User: The target is thioredoxin from Bacilli, and the binder is a nanobody.

Target sequence: MVKEITDATFEQETSEGLVLTDFWATWCGPCRMVAPVLEEIQEERGEALKIVKMDVDENPETPGSFGVMSIPTLLIKKDGEVVETIIGYRPKEELDEVINKYV

Starting design: EVQLVESGGGLVQPGGSLTLSCAASGSISGIKAMAWYRQAPGKKRELVAEISISGWIVYMDSVKGRFTISRDNAKNSVYLQMNSLRAEDTAVYYCAAIEPLSPDSNLKHWGQGTLVTVSS

The predicted pose of the binder on its target:
Amino acid sequence: MVKEITDATFEQETSEGLVLTDFWATWCGPCRMVAPVLEEIQEERGEALKIVKMDVDENPETPGSFGVMSIPTLLIKKDGEVVETIIGYRPKEELDEVINKYV
Amino acid sequence: EVQLVESGGGLVQPGGSLTLSCAASGSISGIKAMAWYRQAPGKKRELVAEISISGWIVYMDSVKGRFTISRDNAKNSVYLQMNSLRAEDTAVYYCAAIEPLSPDSNLKHWGQGTLVTVSS
């Protein structure tokens, strides 16, 4: 299950391992399309990948600090370092290809 | 009650440009974003772009780099600048205002639509 995080908890939640952050908002249609894909990936990958999500309307500081201006945006960090930024909806197969680079 | 009035549609040649406008009025306090949708003949209505009140933007891949969505919060208006138009952009363009009802449910308020025809 994809965990919801906040501006206050982002650094602690994403500082270790392989972490994918989903920047989203309730009004965003493509964000709603990507959400079930991310739940499926989280279930399949188990502890190899941690997927978290952050509502940009409630938590604008974190996406702003990474220069995120559009959503959905998926930010992948490995051991605290940003390794990928994926902008827009992508099907599961494309996301899996990107994730596989870092597992 | 939310009212949306679109304008700016018309006939344009391939490669041309148009600007669509949409003004919102009424009970708009619950609106978090505005959007442009389009519906070509025989096709389902599809999202083109969305913009939140605070400026977060969504573009669909088919229009990215060619279309720009913008807003004027003082006028409760949203605009779609359409450049490098192609025949496949021909559609009725609808303004929508998006009111979140719950974490997984949105209410969309629709305008009447404005026709864009791209033809030589």

How does this design sit on the target?

Model: The structures here are computed rather than measured, so read every effect on binding as a prediction. Numbering runs sequentially along each chain, without an antibody scheme.

The nanobody surrounds the target's W27 with K32 and A33 from CDR1, E50, S52, W56 and V58 from CDR2, and I98 from CDR3. Binder W56 also lies against target V56, P63, V68 and M69, while binder L47 and V58 meet target P30. Hydrogen bonds run from binder E50 and N106 to the target backbone at G29 and T26, respectively, and binder I57 pairs backbone to backbone with target I71. This design is the first parent, the running best against which each candidate is compared.

User: What does P100S/N106W do?

Model: It is predicted to weaken binding. In the parent's CDR3, P100 grazes target T26 and N106 bonds to its backbone. The candidate has no reliable pose. A bulky tryptophan may fit poorly in place of the small amide, but the two changes cannot be separated.

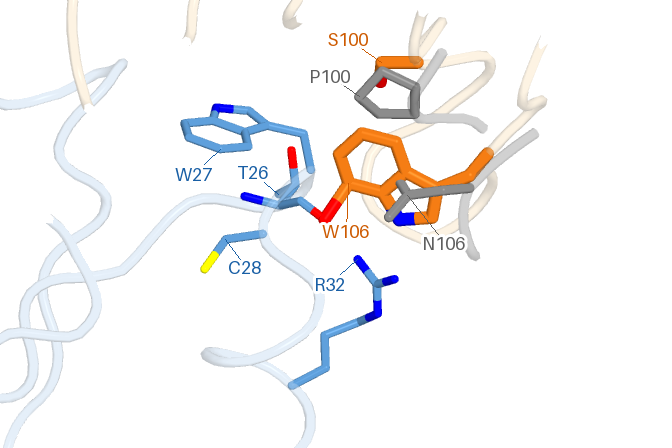
P100S/N106W near target T26, W27 and R32, with old side chains gray, new ones orange and target residues blue. Throughout, dashed lines are the polar contacts of just the one model drawn; the text goes by what most predictions agree on, which may be fewer bonds.

User: How about S52I/P100M?

Model: This candidate ranks far lower. The parent's small S52 rests against target W27, with P100 just reaching target T26. The new complex is too uncertain to read contacts from, though isoleucine could plausibly crowd the target's tryptophan.

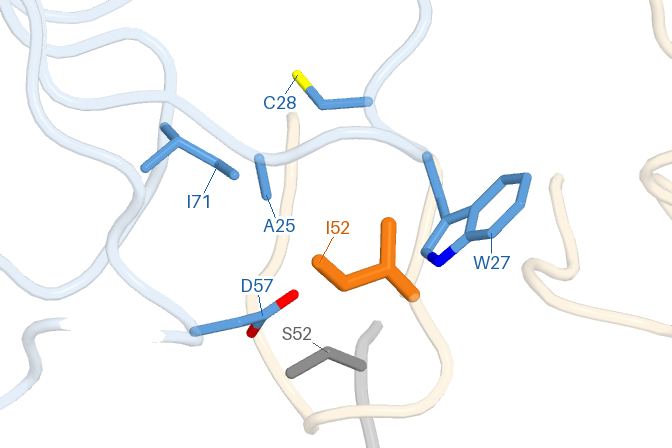
S52I with target W27, C28, D57 and I71.

User: And K32L/I98L?

Model: It is expected to be a weaker binder. Both original side chains lean on target W27, and with the leucines the nanobody cannot be placed with confidence. Hydrophobicity alone may be insufficient around that ring if the shape differs.

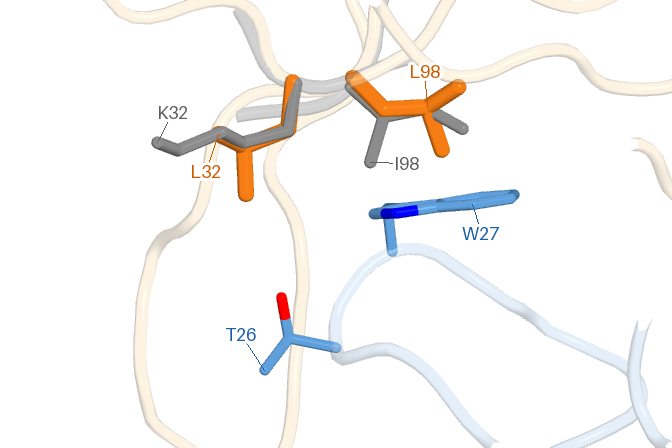
K32L/I98L beside target T26 and W27.

User: What happens with W56Y/N106V?

Model: Predicted binding is about the same, so the parent stays. Tyrosine keeps most of the aromatic packing in CDR2, giving up target P63 and reaching I71. Valine cannot make asparagine's side-chain hydrogen bond to target T26, but the backbone of binder I57 gains one to target S70. Gains and losses may cancel.

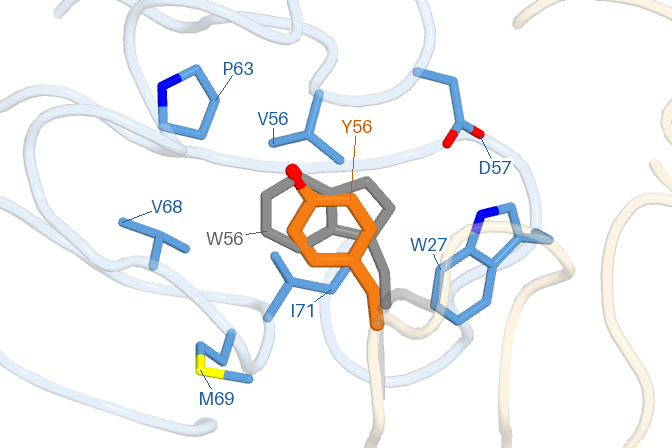
W56Y among target W27, V56, P63, V68, M69 and I71.

User: What about I57V/P100V?

Model: The predicted effect is positive, and this becomes the parent. In CDR2, V57 keeps the backbone pairing with target I71, extends it to M69 and settles against S70. In CDR3, V100 lies against target T26 and W27, where proline only brushes T26. Either change could account for the gain.

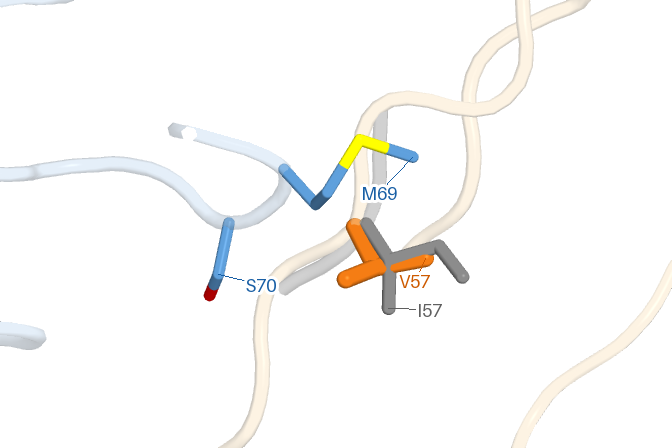
I57V next to target M69 and S70.

User: How does S52I/N106Y fare?

Model: It is predicted to bind far more weakly. It replaces the serine against target W27 and the asparagine bonded to target T26, and no dependable pose emerges. Both candidates containing S52I fall steeply, which casts suspicion on that change without isolating it.

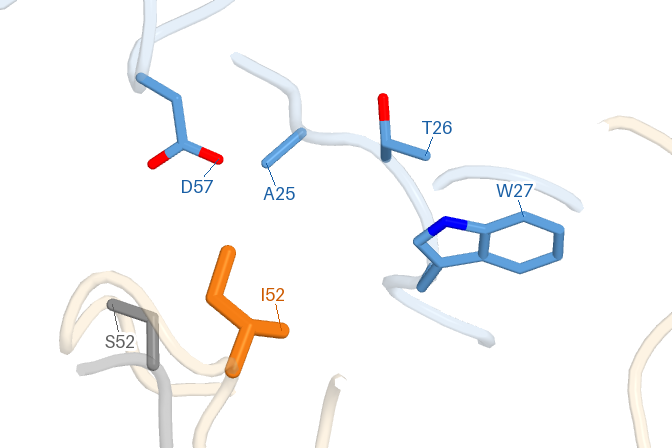
S52I with target A25, T26, W27 and D57.

User: What is the effect of S54K/S105E?

Model: The pair is predicted to strengthen binding, and both changes carry forward. S54 in CDR2 has no consistent partner, whereas lysine lies along target D57 and hydrogen-bonds to its backbone. A long, positive side chain may suit that acidic spot. Binder position 105 only skims target R32 before and after, and neither change is tested alone.

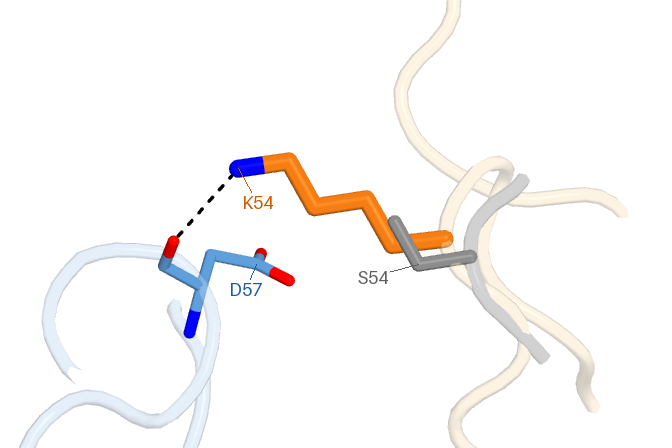
S54K beside target D57.

User: And D104E?

Model: It ranks about level with the parent and is not kept. The backbone of D104 in CDR3 hydrogen-bonds to target R32, while E104 makes only glancing contact. That bond seems to matter little, at least with the negative charge preserved.

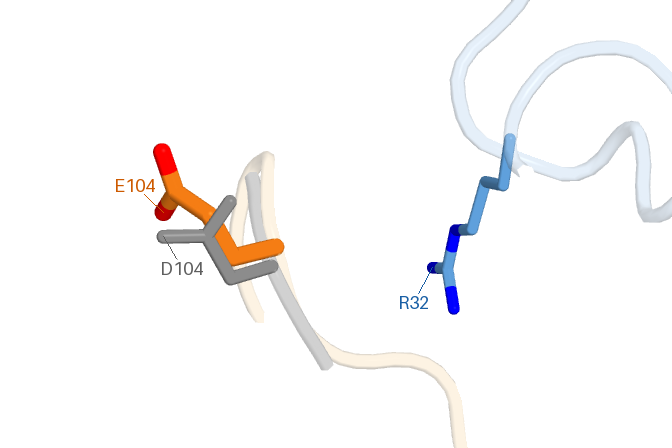
D104E near target R32.

User: What does G55T do?

Model: Its predicted effect is negative. Either residue at this CDR2 position scarcely reaches target M69, but neighboring binder K54 loses its packing against target D57. Glycine may allow a loop shape that the branched threonine resists.

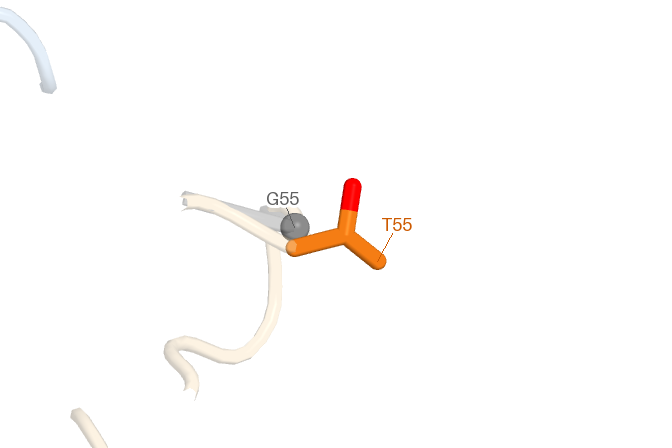
G55T, with no target residue close enough to be drawn.

User: How about S52Y/W56Q?

Model: This is expected to be a much weaker binder. In the parent, both residues touch target W27, and W56 also spreads across target V56, P60, P63, V68 and M69. The candidate's placement is unresolved. Tyrosine may be too large for its site, and polar glutamine may cover that hydrophobic patch poorly.

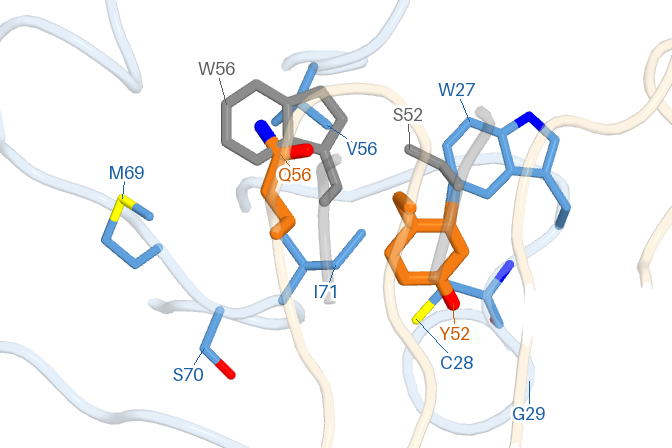
S52Y/W56Q among target W27, V56, M69 and I71.

User: And S102R?

Model: Predicted binding is essentially unchanged, and the parent keeps serine. Both side chains make only marginal contact with target R32, suggesting that this CDR3 position contributes little.

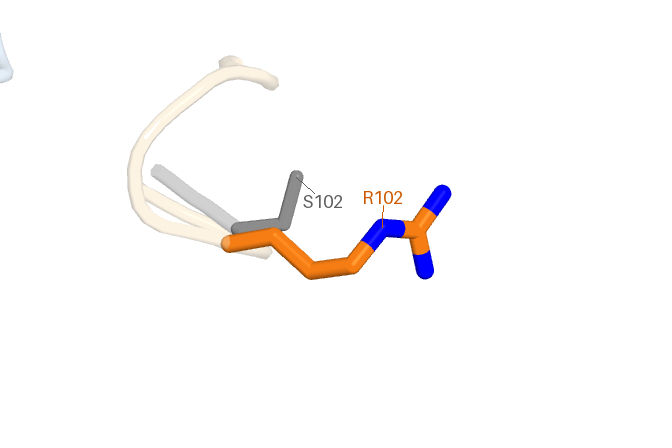
S102R, with no target residue within drawing range.

User: What comes of I98E/N106T?

Model: It ranks far lower. Glutamate hardly reaches target W27, which isoleucine rests against, and threonine loses the hydrogen bonds that N106 makes in this parent to target T26 and R32. Binder E50 also loses its bond to target G29. A charge beside the ring and a shorter polar side chain may both be costly.

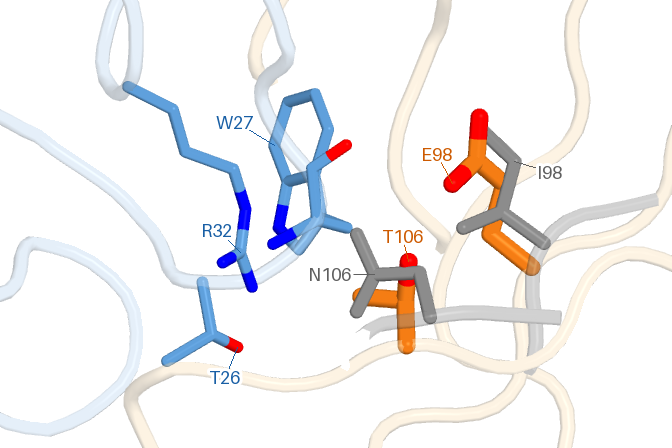
I98E/N106T with target T26, W27 and R32.

User: What about S52R/V57W?

Model: It is predicted to weaken binding greatly. The parent's S52 sits against target W27, and its V57 runs along target M69, S70 and I71. No trustworthy pose shows where the larger residues go. Crowding at binder position 52 is again plausible, though the new tryptophan may contribute.

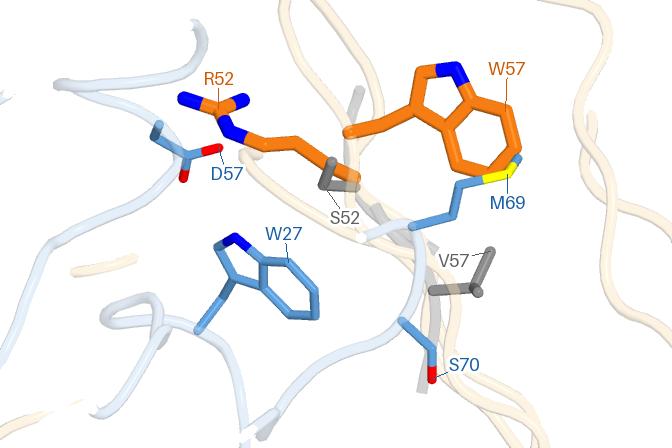
S52R/V57W laid onto the parent's pose, near target W27, D57, M69 and S70.

User: How does V57N/V100A compare?

Model: It is expected to bind about as well, so the parent stands. N57 retains the backbone pairing with target M69 and I71, and both touches and hydrogen-bonds to S70. Alanine gives up valine's packing against target T26 and W27. Binder K54 also loses its packing with target D57, and binder N106 its bond to target R32. The contacts do not explain why these losses cost so little.

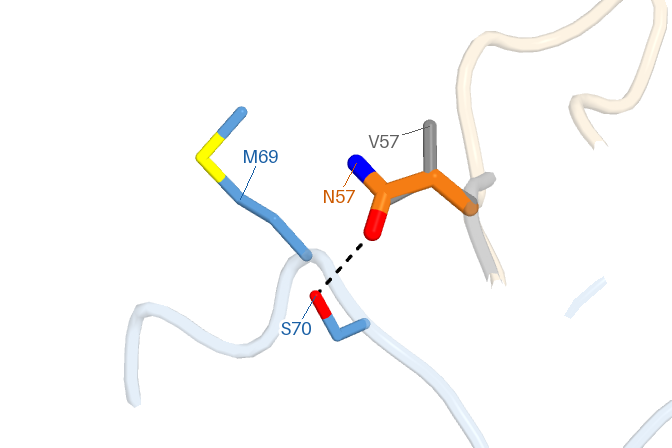
V57N beside target M69 and S70.

User: What happens with K32W/K54T?

Model: The predicted effect is strongly negative. Binder K32 rests on target W27, but the tryptophan replacing it lies against target D57 instead. Threonine only grazes that aspartate, losing the packing and hydrogen bond of binder K54. Elsewhere, binder W56 parts from target P60, and binder V57 loses its bond to target S70. Both sites may favor lysine's long, flexible side chain, though either change could dominate.

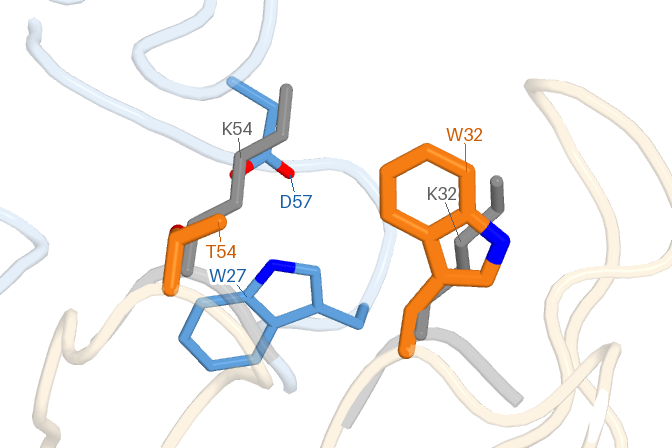
K32W/K54T near target W27 and D57.

User: And V57L?

Model: It is predicted to bind more tightly and becomes the parent. Leucine preserves the backbone pairing with target M69 and I71 but loses valine's packing and hydrogen bond with S70. The gain belongs to this single change, although the contacts offer no reason for it.

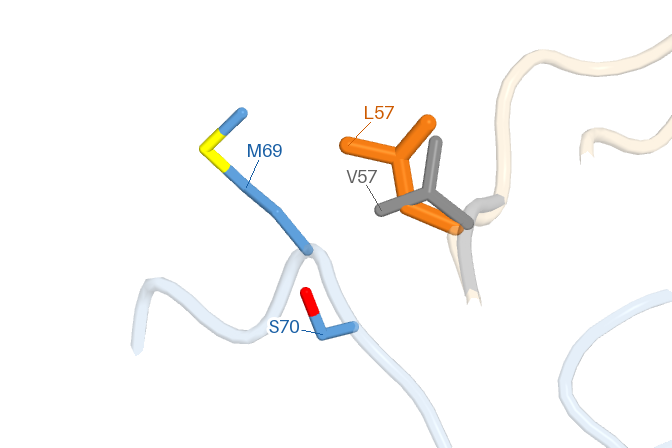
V57L next to target M69 and S70.

User: What does A33G/K54G do?

Model: This candidate is expected to be a far weaker binder. In the parent, A33 touches target W27, while K54 lies along target D57 and bonds to its backbone. Neither glycine keeps a consistent contact, and binder W56 loses target P60. Removing both side chains may leave gaps and loosen the loops, but their shares of the loss are unknown.

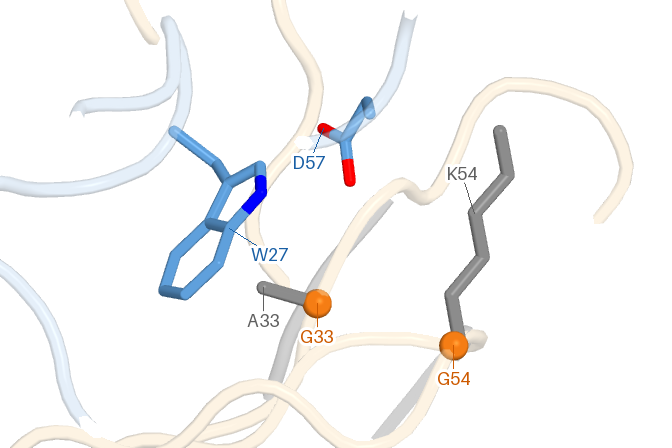
A33G/K54G with target W27 and D57.

User: Which design ranks highest overall?

Model: It is the V57L candidate, which differs from the start by S54K/I57L/P100V/S105E. It is predicted to bind far more tightly than the starting design, with a confidently modeled interface. That model also shows a salt bridge from binder framework D61 to target R90, and a hydrogen bond from the backbone of binder P103 to target R32.

Final design: EVQLVESGGGLVQPGGSLTLSCAASGSISGIKAMAWYRQAPGKKRELVAEISIKGWLVYMDSVKGRFTISRDNAKNSVYLQMNSLRAEDTAVYYCAAIEVLSPDENLKHWGQGTLVTVSS

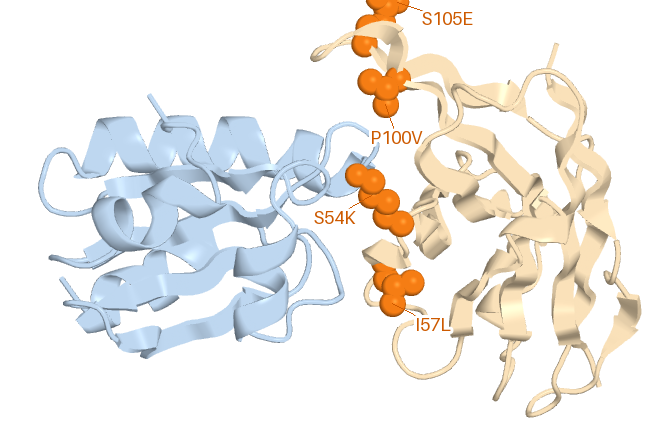
The whole final complex, with the target pale blue, the binder pale orange and side chains that differ from the start as orange spheres.

User: What does this target want from a binder?

Model: The predictions favor a close fit around target W27, supplied by binder K32, A33, E50, S52, W56, V58, I98 and V100. Binder position 52 appears to need a small side chain, 98 a branched hydrophobic one, and 56 an aromatic ring to cover the neighboring hydrophobic patch. These are inferences from paired changes.

Around that core, the predictions favor lysine at binder position 54 to reach target D57, glycine at 55, and leucine at 57 with its backbone paired to target M69 and I71. Binder N106 adds hydrogen bonds, although valine there is tolerated alongside W56Y. Binder positions 102 and 104 accept the changes tried with little predicted effect.

The lower-ranked candidates suggest avoiding bulk at binder positions 52 and 106, glutamine at 56, a negative charge at 98, threonine at 55, and replacements that disturb the contacts of K32, A33 or K54.